# A nanobody against PTS sugar transporter subunit IIA

A histidine on a β-strand marks this site on PTS sugar transporter subunit IIA from Enterobacterales, with hydrophobic side chains and an arginine-bearing helix nearby. Every structure and binding outcome here comes from computation, not measurement.

Target: MPRTEAAASPVPLMAPSLVLLDEAIPDKYEAIKRLTDNLALHQRAVSGPEAERAIWQREACFSTALGFSVAVPHCKSDAILQNSLSVLRLAAPLPWGDGVDVQLVMMLTLNTQGQTEHMRIFSALARRLMHPAFREQLMHAPTPEALVAFLGAELGG

Starting nanobody: QVQLVESGGGLVQPGGSLRLSCAASGITLDNRAVGWYRQAPGKQRELVARSLSADLLNYADSVKGRFTISRDNDKSTVYLQMNSLKPEDTAVYYCNIKNLFSFDPSDAQSWGQGTQVTVSS

Here is the predicted structure of the unmutated complex.
Amino acid sequence: MPRTEAAASPVPLMAPSLVLLDEAIPDKYEAIKRLTDNLALHQRAVSGPEAERAIWQREACFSTALGFSVAVPHCKSDAILQNSLSVLRLAAPLPWGDGVDVQLVMMLTLNTQGQTEHMRIFSALARRLMHPAFREQLMHAPTPEALVAFLGAELGG
Amino acid sequence: QVQLVESGGGLVQPGGSLRLSCAASGITLDNRAVGWYRQAPGKQRELVARSLSADLLNYADSVKGRFTISRDNDKSTVYLQMNSLKPEDTAVYYCNIKNLFSFDPSDAQSWGQGTQVTVSS
Repeated sequence: MPRTEAAASPVPLMAPSLVLLDEAIPDKYEAIKRLTDNLALHQRAVSGPEAERAIWQREACFSTALGFSVAVPHCKSDAILQNSLSVLRLAAPLPWGDGVDVQLVMMLTLNTQGQTEHMRIFSALARRLMHPAFREQLMHAPTPEALVAFLGAELGG
Repeated sequence: QVQLVESGGGLVQPGGSLRLSCAASGITLDNRAVGWYRQAPGKQRELVARSLSADLLNYADSVKGRFTISRDNDKSTVYLQMNSLKPEDTAVYYCNIKNLFSFDPSDAQSWGQGTQVTVSS
């Protein structure tokens, strides 16, 4: 029976601890592992390996590279304890599949309980990512806190 | 049911042009990545051109400046204008539509049957 937690403050989708800036990472496998291990470190996933497996199940359908240096890996899985939007900004571009290199990785991980608000936030993110100015703000945000504040203003209102 | 039907392929001399079309039914192109892939004999299928929006276009290095992808969302149609064709462009060209943001693998993508492009003197 789901708890009636509407009055409790939910864990936020975005947090500075989920933002990794200007990291040197050698390939797509290590980028995904870095992000999913970080989820586990911050108690957002059951374990790094389980979250990683869920991401790869989706990625196996086809690469989530958008073009213009952005990828959006994502999953819904029981391995996710708290819905999270993670950001990895890479020190240098790396291949993400389909001949597309990326430098910004935005990973959305949802548990299997339906939360339509977080899916709506992902849809809003998808629309914003189409705009060069939005992408430039993410690429040049000076700190994890600034990036989270920017995303909150753009996606949450 | 989604169906993608390519047309416009054929035999053309080097330096010539072709325009490929892909008619989509059962799906809208809004918020979809639309693209063209090609597969030459003995090679893996490769991305040729992809459009996520009017401003978000990807081209393979080998076709930059020669090929132009476009779309008409009102007609649910994707185009590939191919100019300055070379023998190495010979391949079966496939139309593809993807939802890059879908969480559901069964809703992930659709492929056309392909249209042959042959560039030969």

Numbering runs sequentially along each chain, not by an antibody scheme. The nanobody's CDR3 lies against that histidine, the target's His74, while CDR2 meets the target loop around Leu66. Each trial alters the nanobody and is compared with the parent sequence, the best design so far. Residues named as contact partners belong to the target.

## Trial 1

Phe101→Trp and Phe103→Leu, both in CDR3, are predicted to bind worse. Trp101 keeps the target's Phe122 and Ala126 but loses Leu66, Val72 and Met130. Leu103 still meets His74, Cys75, Lys76 and Met119, but no longer reaches Leu108, Leu110 or Phe122. Thinner hydrophobic packing probably outweighs a new backbone hydrogen bond from the binder's Leu100 to His74.

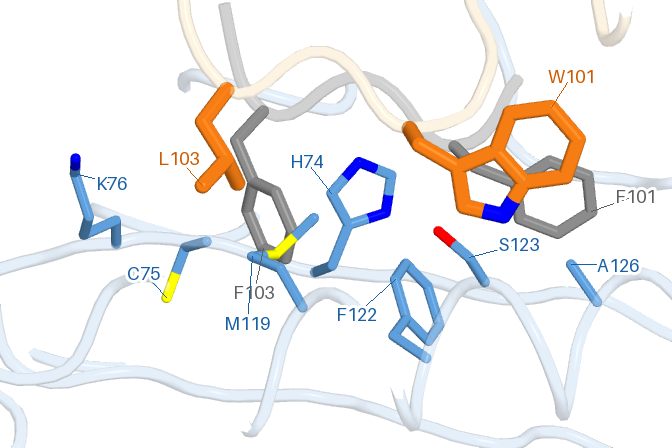
Phe103→Leu and Phe101→Trp near the target's His74, Met119 and Phe122, with old side chains gray, new ones orange and target residues blue. Each close-up shows one of several predicted models, with close polar atoms joined by dashes; the discussion ignores those that don't recur across predictions.

## Trial 2

With Ala54→Asp in CDR2 added to Phe101→Trp and Phe103→Leu, predicted binding is again reduced. Position 54 has no stable contact either way. Trp101 now retains the target's Leu66 and Val72, yet Leu103 holds only His74, Cys75 and Met119, casting suspicion on the smaller residue at 103.

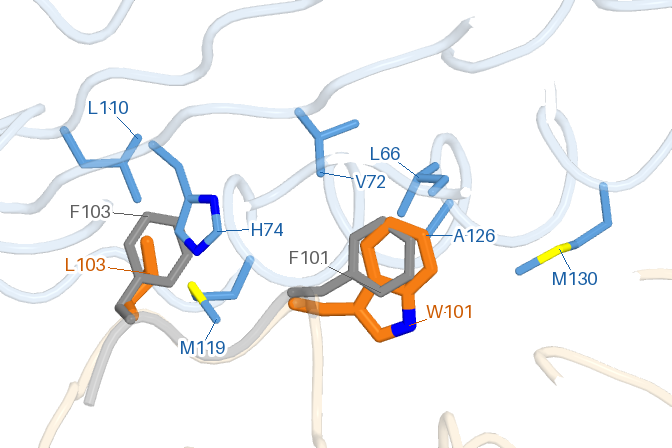
Phe101→Trp and Phe103→Leu beside the target's Leu66, Val72, His74 and Met119.

## Trial 3

Arg50→Pro, Leu52→Trp and Gln109→Tyr score far below the parent sequence. The complex cannot be modelled reliably. Originally, Arg50 hydrogen-bonds to the target's Ala65 backbone, Leu52 rests on Leu66 and Met130, and Gln109 on Phe62. Proline cannot donate that bond and the aromatics may crowd their surroundings, but the effects are inseparable.

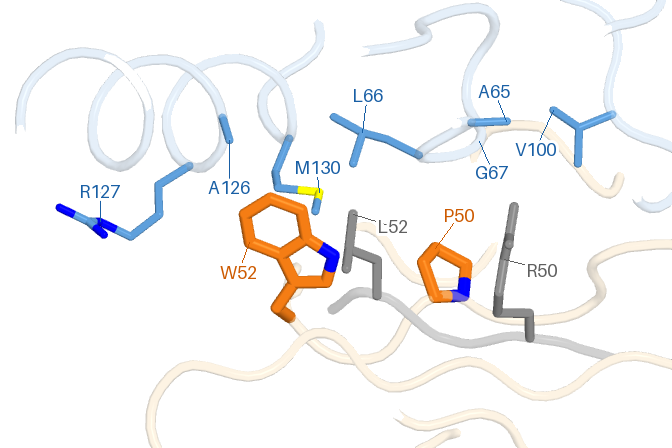
Leu52→Trp and Arg50→Pro near the target's Ala65, Leu66 and Met130.

## Trial 4

Asp55→Thr, Leu56→Val and Asn58→Lys in CDR2 are predicted to be roughly neutral. Position 55 stays off the target, and Val56 keeps Phe68 but loses Met130. Where Asn58 only grazed Gly67, lysine hydrogen-bonds to the target's Gly99 backbone and lies against Val100. Gain and loss may cancel, and the parent sequence stays.

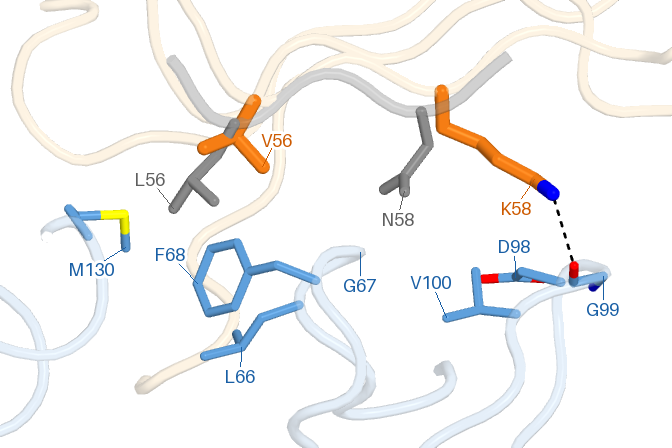
Leu56→Val and Asn58→Lys with the target's Phe68, Gly99, Val100 and Met130.

## Trial 5

Predicted affinity is much lower with Phe103→Tyr and Gln109→Met. No dependable binding geometry emerges. Phe103 occupies a largely hydrophobic pocket lined by the target's Leu108, Leu110, Met119 and Phe122, where an added hydroxyl might lack room or a partner. Replacing Gln109, which rests on Phe62, could also contribute.

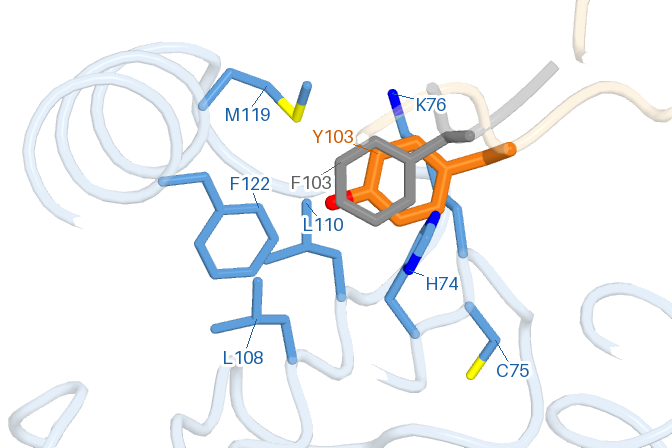
Phe103→Tyr among the target's His74, Leu108, Leu110, Met119 and Phe122.

## Trial 6

Asn31→Leu in CDR1 and Phe101→Trp are predicted to bind better. Asn31 had no lasting contact, whereas leucine lies against the target's helix at Ala126 and Arg127, plausibly adding buried nonpolar surface. Trp101 keeps Leu66, Val72, Phe122 and Ala126, trading Met130 for Leu129. Tryptophan can thus be accommodated with Phe103 intact, though neither substitution is isolated. Both enter the parent sequence.

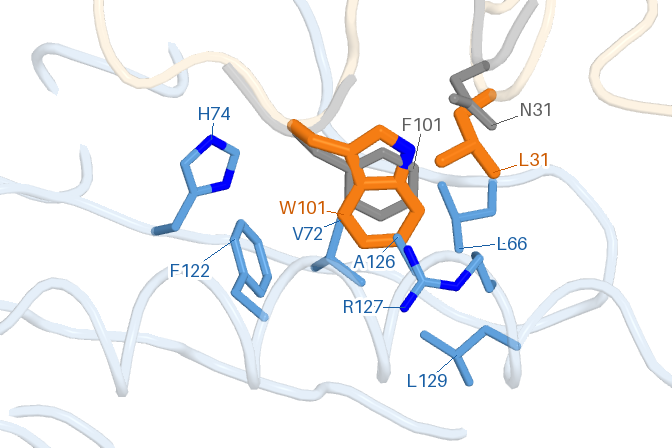
Phe101→Trp and Asn31→Leu by the target's Phe122, Ala126, Arg127 and Leu129.

## Trial 7

Ser102→Asp and Phe103→His are predicted to be strongly deleterious. The model finds no convincing placement for the nanobody. In the parent sequence, the Ser102 backbone hydrogen-bonds to the target's Arg58 and His74, beside the pocket holding Phe103. Burying a carboxylate and a polar ring here would probably cost more in desolvation than it returns.

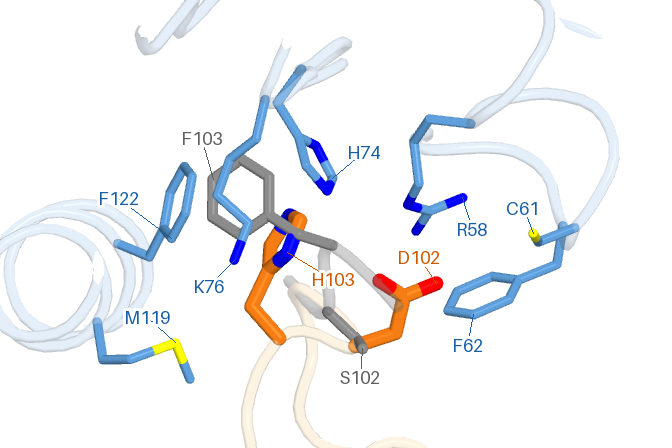
Phe103→His and Ser102→Asp near the target's Arg58, His74 and Phe122.

## Trial 8

Leu31→Val, Leu52→Gly and Phe103→Leu sharply reduce predicted binding. Val31 leaves the target's Ala126 and Arg127 and merely brushes Met130. Gly52 gives up Leu66, Phe68 and Met130, while Leu103 loses Leu110 and Phe122. The binder's Leu56 also slips off Phe68. Smaller side chains seem to strip packing from all three CDRs at once.

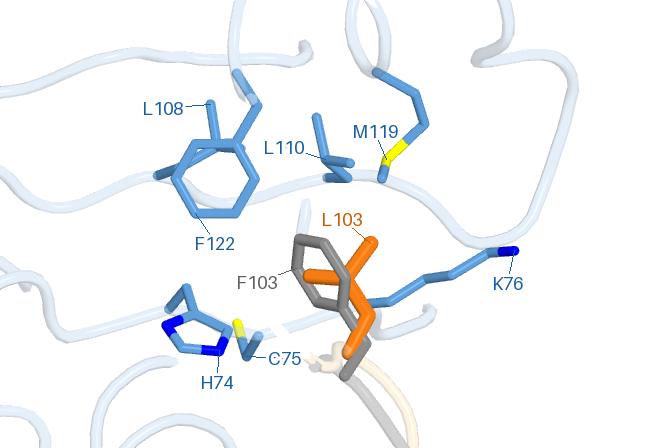
Phe103→Leu with the target's His74, Leu110, Met119 and Phe122.

## Trial 9

The variant with Arg50→Thr, Leu56→Asp and Phe103→Leu scores below the parent sequence. Threonine forfeits the salt bridge Arg50 makes with the target's Asp98. Asp56 abandons Phe68, only skimming Gly67, and Leu103 again misses Leu110 and Phe122. A new contact from the binder's Leu31 to Met130 apparently cannot compensate.

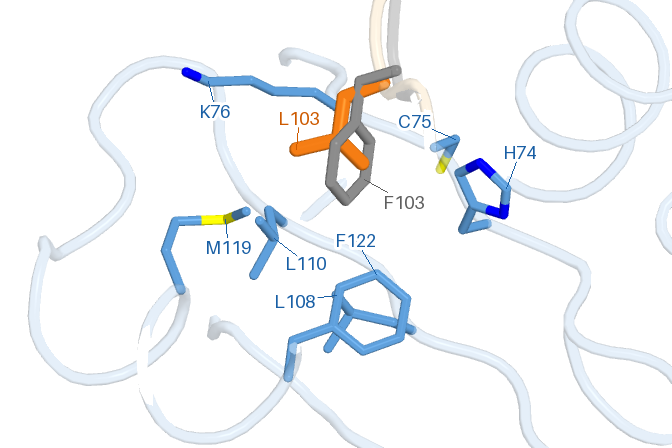
Phe103→Leu beside the target's Cys75, Lys76, Leu110 and Phe122.

## Trial 10

For Leu31→Tyr, Leu100→Asp and Ala108→Glu, predicted affinity is far lower. No trustworthy complex results. Leu31 had covered the target's Ala126 and Arg127, Leu100 had covered Phe62 and Leu66, and Ala108 had touched Phe62. Carboxylates are likely poor partners for the nonpolar Phe62 patch, although the bulkier tyrosine may matter too.

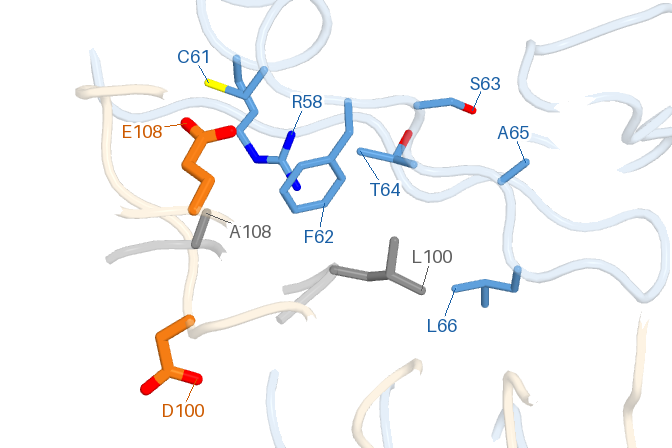
Leu100→Asp and Ala108→Glu near the target's Arg58, Phe62 and Leu66, with the variant laid onto the earlier design's pose.

## Trial 11

Predicted binding is improved by Ser53→Ile, Ala54→Asp and Pro105→Ile. Neither CDR2 position held a stable contact before. Now Ile53 packs against the target's Met130 and forms a backbone-to-backbone hydrogen bond with Leu66, while Asp54 lies on Gly67 and Phe68 and bonds to the Phe68 backbone. In CDR3, Ile105 keeps Cys61 and adds Arg58.

Nearby, the binder's Leu52 shifts from Met130 to Val100, Leu56 leaves Phe68, Leu31 gains Met130 and Arg50 bonds to the Asp98 backbone. Asp54 made no stable contact in trial 2, so its role seems to depend on its surroundings. All three substitutions are carried forward.

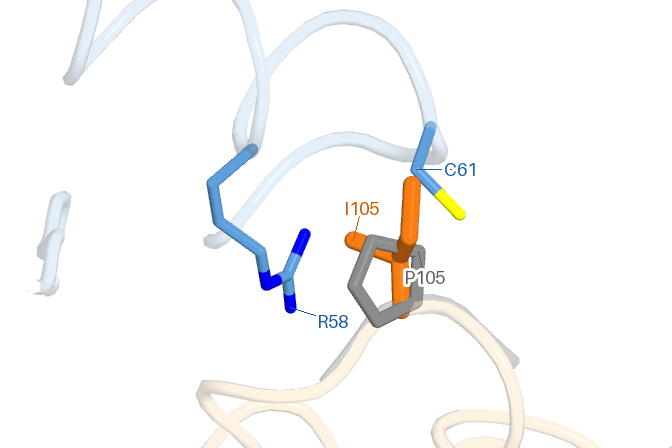
Pro105→Ile next to the target's Arg58 and Cys61.

## Trial 12

Asp54→Leu, Phe103→Gln and Ile105→Gly are predicted to bind much worse. Leu54 loses the bond to the target's Phe68, but takes over the Leu66 backbone bond from Ile53 and extends to Leu129 and Met130. Gln103, however, retains only Lys76, and Gly105 scarcely meets Arg58 and Cys61. The vacated pocket and lost CDR3 packing probably overwhelm any gain at 54.

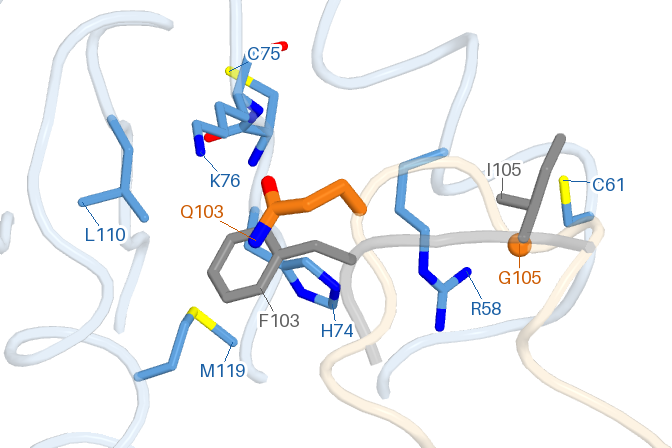
Phe103→Gln and Ile105→Gly with the target's Arg58, Cys61, His74 and Lys76.

## Trial 13

Ala33→Ile in CDR1 with Phe103→Leu is predicted to be deleterious. Ile33 gains only a glancing contact with the target's Ala65, while Leu103 loses Cys75, Lys76, Leu108 and Phe122. The binder's Trp101 also loses its backbone hydrogen bond to His74, Leu52 leaves Leu66, and Leu100 trades Phe62 for Thr64. An underfilled pocket may unsettle neighboring contacts.

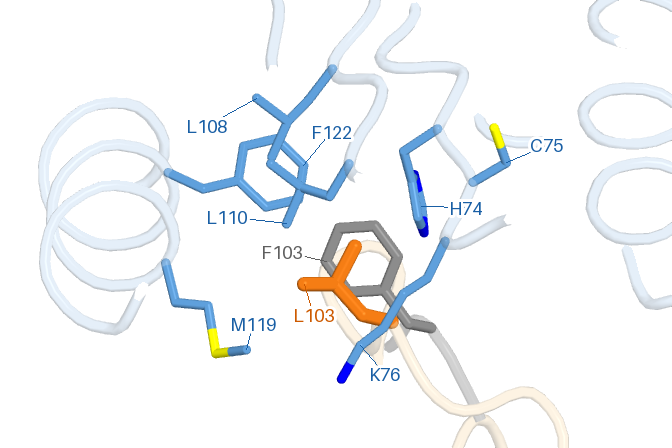
Phe103→Leu near the target's His74, Leu108, Leu110 and Met119.

## Trial 14

Leu31→Phe, Asn58→Ile and Phe103→Trp lower the predicted affinity. Each keeps its predecessor's partners: the target's Arg127 and Met130 for position 31, faint contact with Asp98 and Val100 for 58, and the whole pocket for 103. These contacts do not explain the result. Elsewhere, hydrogen bonds from the binder's Arg50 to the Asp98 backbone and from Trp101 to His74 disappear, perhaps because larger rings displace the loops.

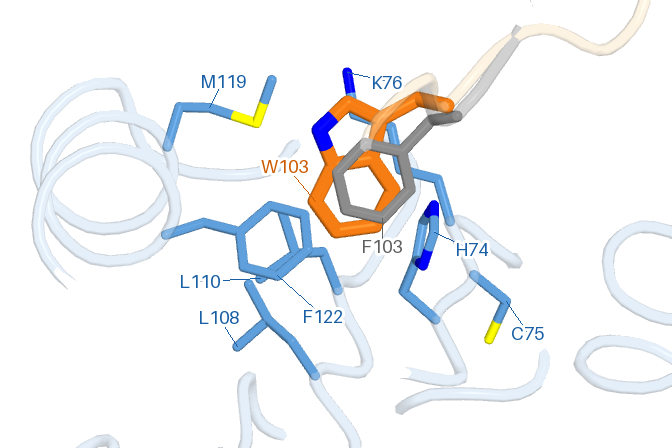
Phe103→Trp among the target's His74, Leu108, Met119 and Phe122.

## Trial 15

Leu52→Val and Ile105→Val score below the parent sequence. Val105 preserves the contacts with the target's Arg58 and Cys61, while Val52 keeps Leu66 but loses Val100. The binder's Leu56 regains Phe68, but Leu31 leaves Met130, and hydrogen bonds from Arg50 to Asp98 and Ile53 to Leu66 vanish. The shorter, β-branched residue at 52 may seat CDR2 less well.

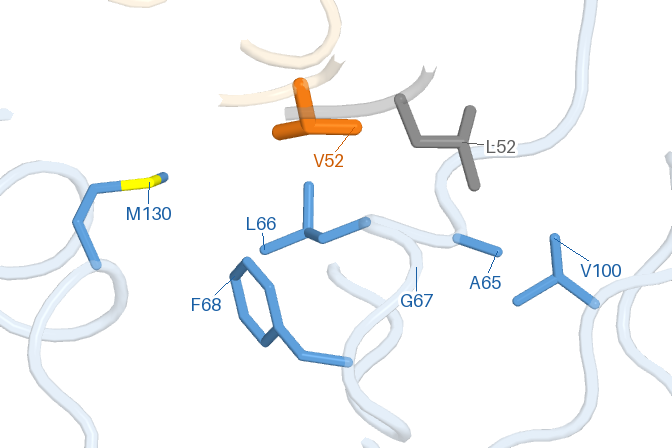
Leu52→Val beside the target's Leu66, Phe68 and Val100.

## Trial 16

Asp54→Ser, Asn99→Asp and Leu100→Pro are predicted to be beneficial. Ser54 still lies on the target's Gly67 and Phe68, but exchanges the Phe68 hydrogen bond for bonds to the Leu66 and Gly67 backbone, as Ile53 gives up its own to Leu66. Asn99 only grazed Arg58 and Phe62, whereas Asp99 bonds to Arg58 through its backbone. Pro100 keeps its Arg58 bond and Leu66 packing but loses Phe62.

Serine's small hydroxyl plausibly suits the target's loop, proline may stiffen CDR3, and aspartate may complement the arginine's charge. None is tested alone, and all three join the parent sequence.

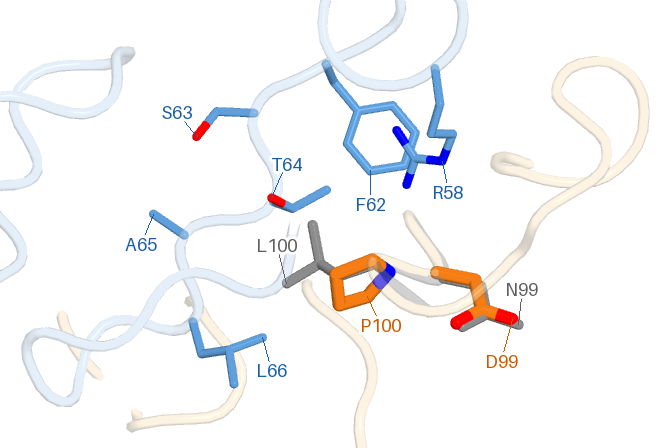
Leu100→Pro and Asn99→Asp near the target's Arg58, Phe62 and Leu66.

## Trial 17

With Ser54→Asp and Phe103→Leu, predicted binding is greatly reduced. Asp54 returns to the target's Phe68 backbone, surrendering the bonds to Leu66 and Gly67, although Ile53 recovers its Leu66 bond. Leu103 holds only His74 and Met119, and the binder's Trp101 loses its bond to His74. Since Asp54 served in an earlier parent sequence, the pocket is the likelier main problem.

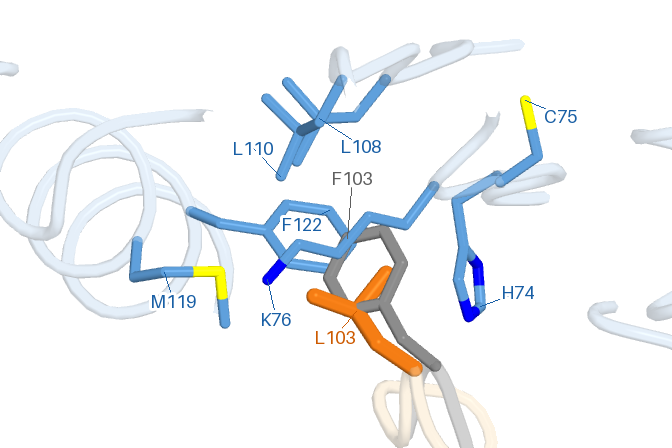
Phe103→Leu with the target's His74, Lys76, Met119 and Phe122.

## Trial 18

Leu52→Ile, Pro100→Val and Trp101→Leu are predicted to bind worse. Ile52, like valine earlier, loses the target's Val100. The binder's Val100 keeps proline's contacts and adds Thr64, but Leu101 falls short of Leu66 and Val72. Backbone bonds from Ser54 to Leu66 and Asp99 to Arg58 also go, suggesting a looser fit in both CDRs.

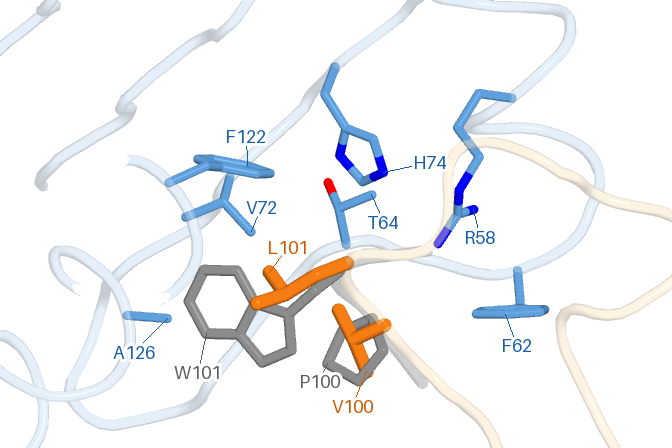
Trp101→Leu and Pro100→Val by the target's Thr64, Val72, Phe122 and Ala126.

## The final design

The best design comes from trial 16. It has a confidently modelled interface and is predicted to bind far better than the start, from which it differs by Asn31→Leu, Ser53→Ile, Ala54→Ser, Asn99→Asp, Leu100→Pro, Phe101→Trp and Pro105→Ile.

Final nanobody: QVQLVESGGGLVQPGGSLRLSCAASGITLDLRAVGWYRQAPGKQRELVARSLISDLLNYADSVKGRFTISRDNDKSTVYLQMNSLKPEDTAVYYCNIKDPWSFDISDAQSWGQGTQVTVSS

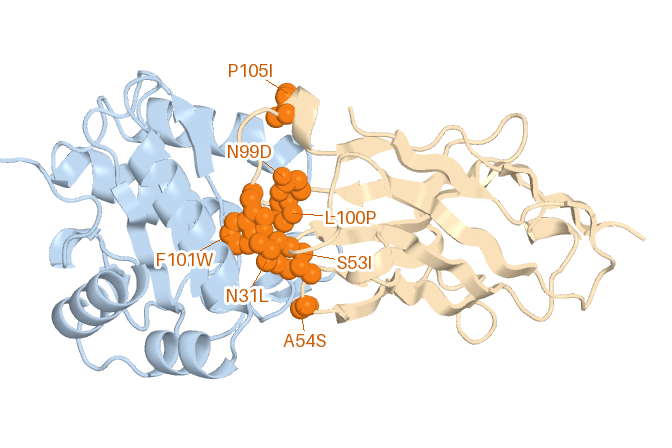
The whole final complex, with the target pale blue, the binder pale orange and side chains that differ from the start as orange spheres.

## What this target wants

Above all, the predictions favor phenylalanine at binder position 103, filling the pocket between the target's His74, Leu108, Leu110, Met119 and Phe122. Every variant replacing it fares worse, though each also carries other substitutions. Beside it, they favor a large aromatic at 101 spanning Leu66, Val72, Phe122 and Ala126, and a CDR3 backbone from 99 to 102 that hydrogen-bonds to Arg58 and His74.

Around this core, the favored designs place aliphatic side chains at binder positions 31 and 53 against the target's helix at Ala126 and Met130, at 52 against Leu66 and Val100, and at 105 against Arg58 and Cys61. A small polar residue at 54 engages the target's loop backbone, and Arg50 pairs with its Asp98.

The predictions argue against smaller, larger or polar replacements at 103, shortening or β-branching Leu52, and acidic residues facing the target's Phe62 or Phe68 from positions 100, 108 or 56. Because substitutions come in groups, these preferences remain inferences.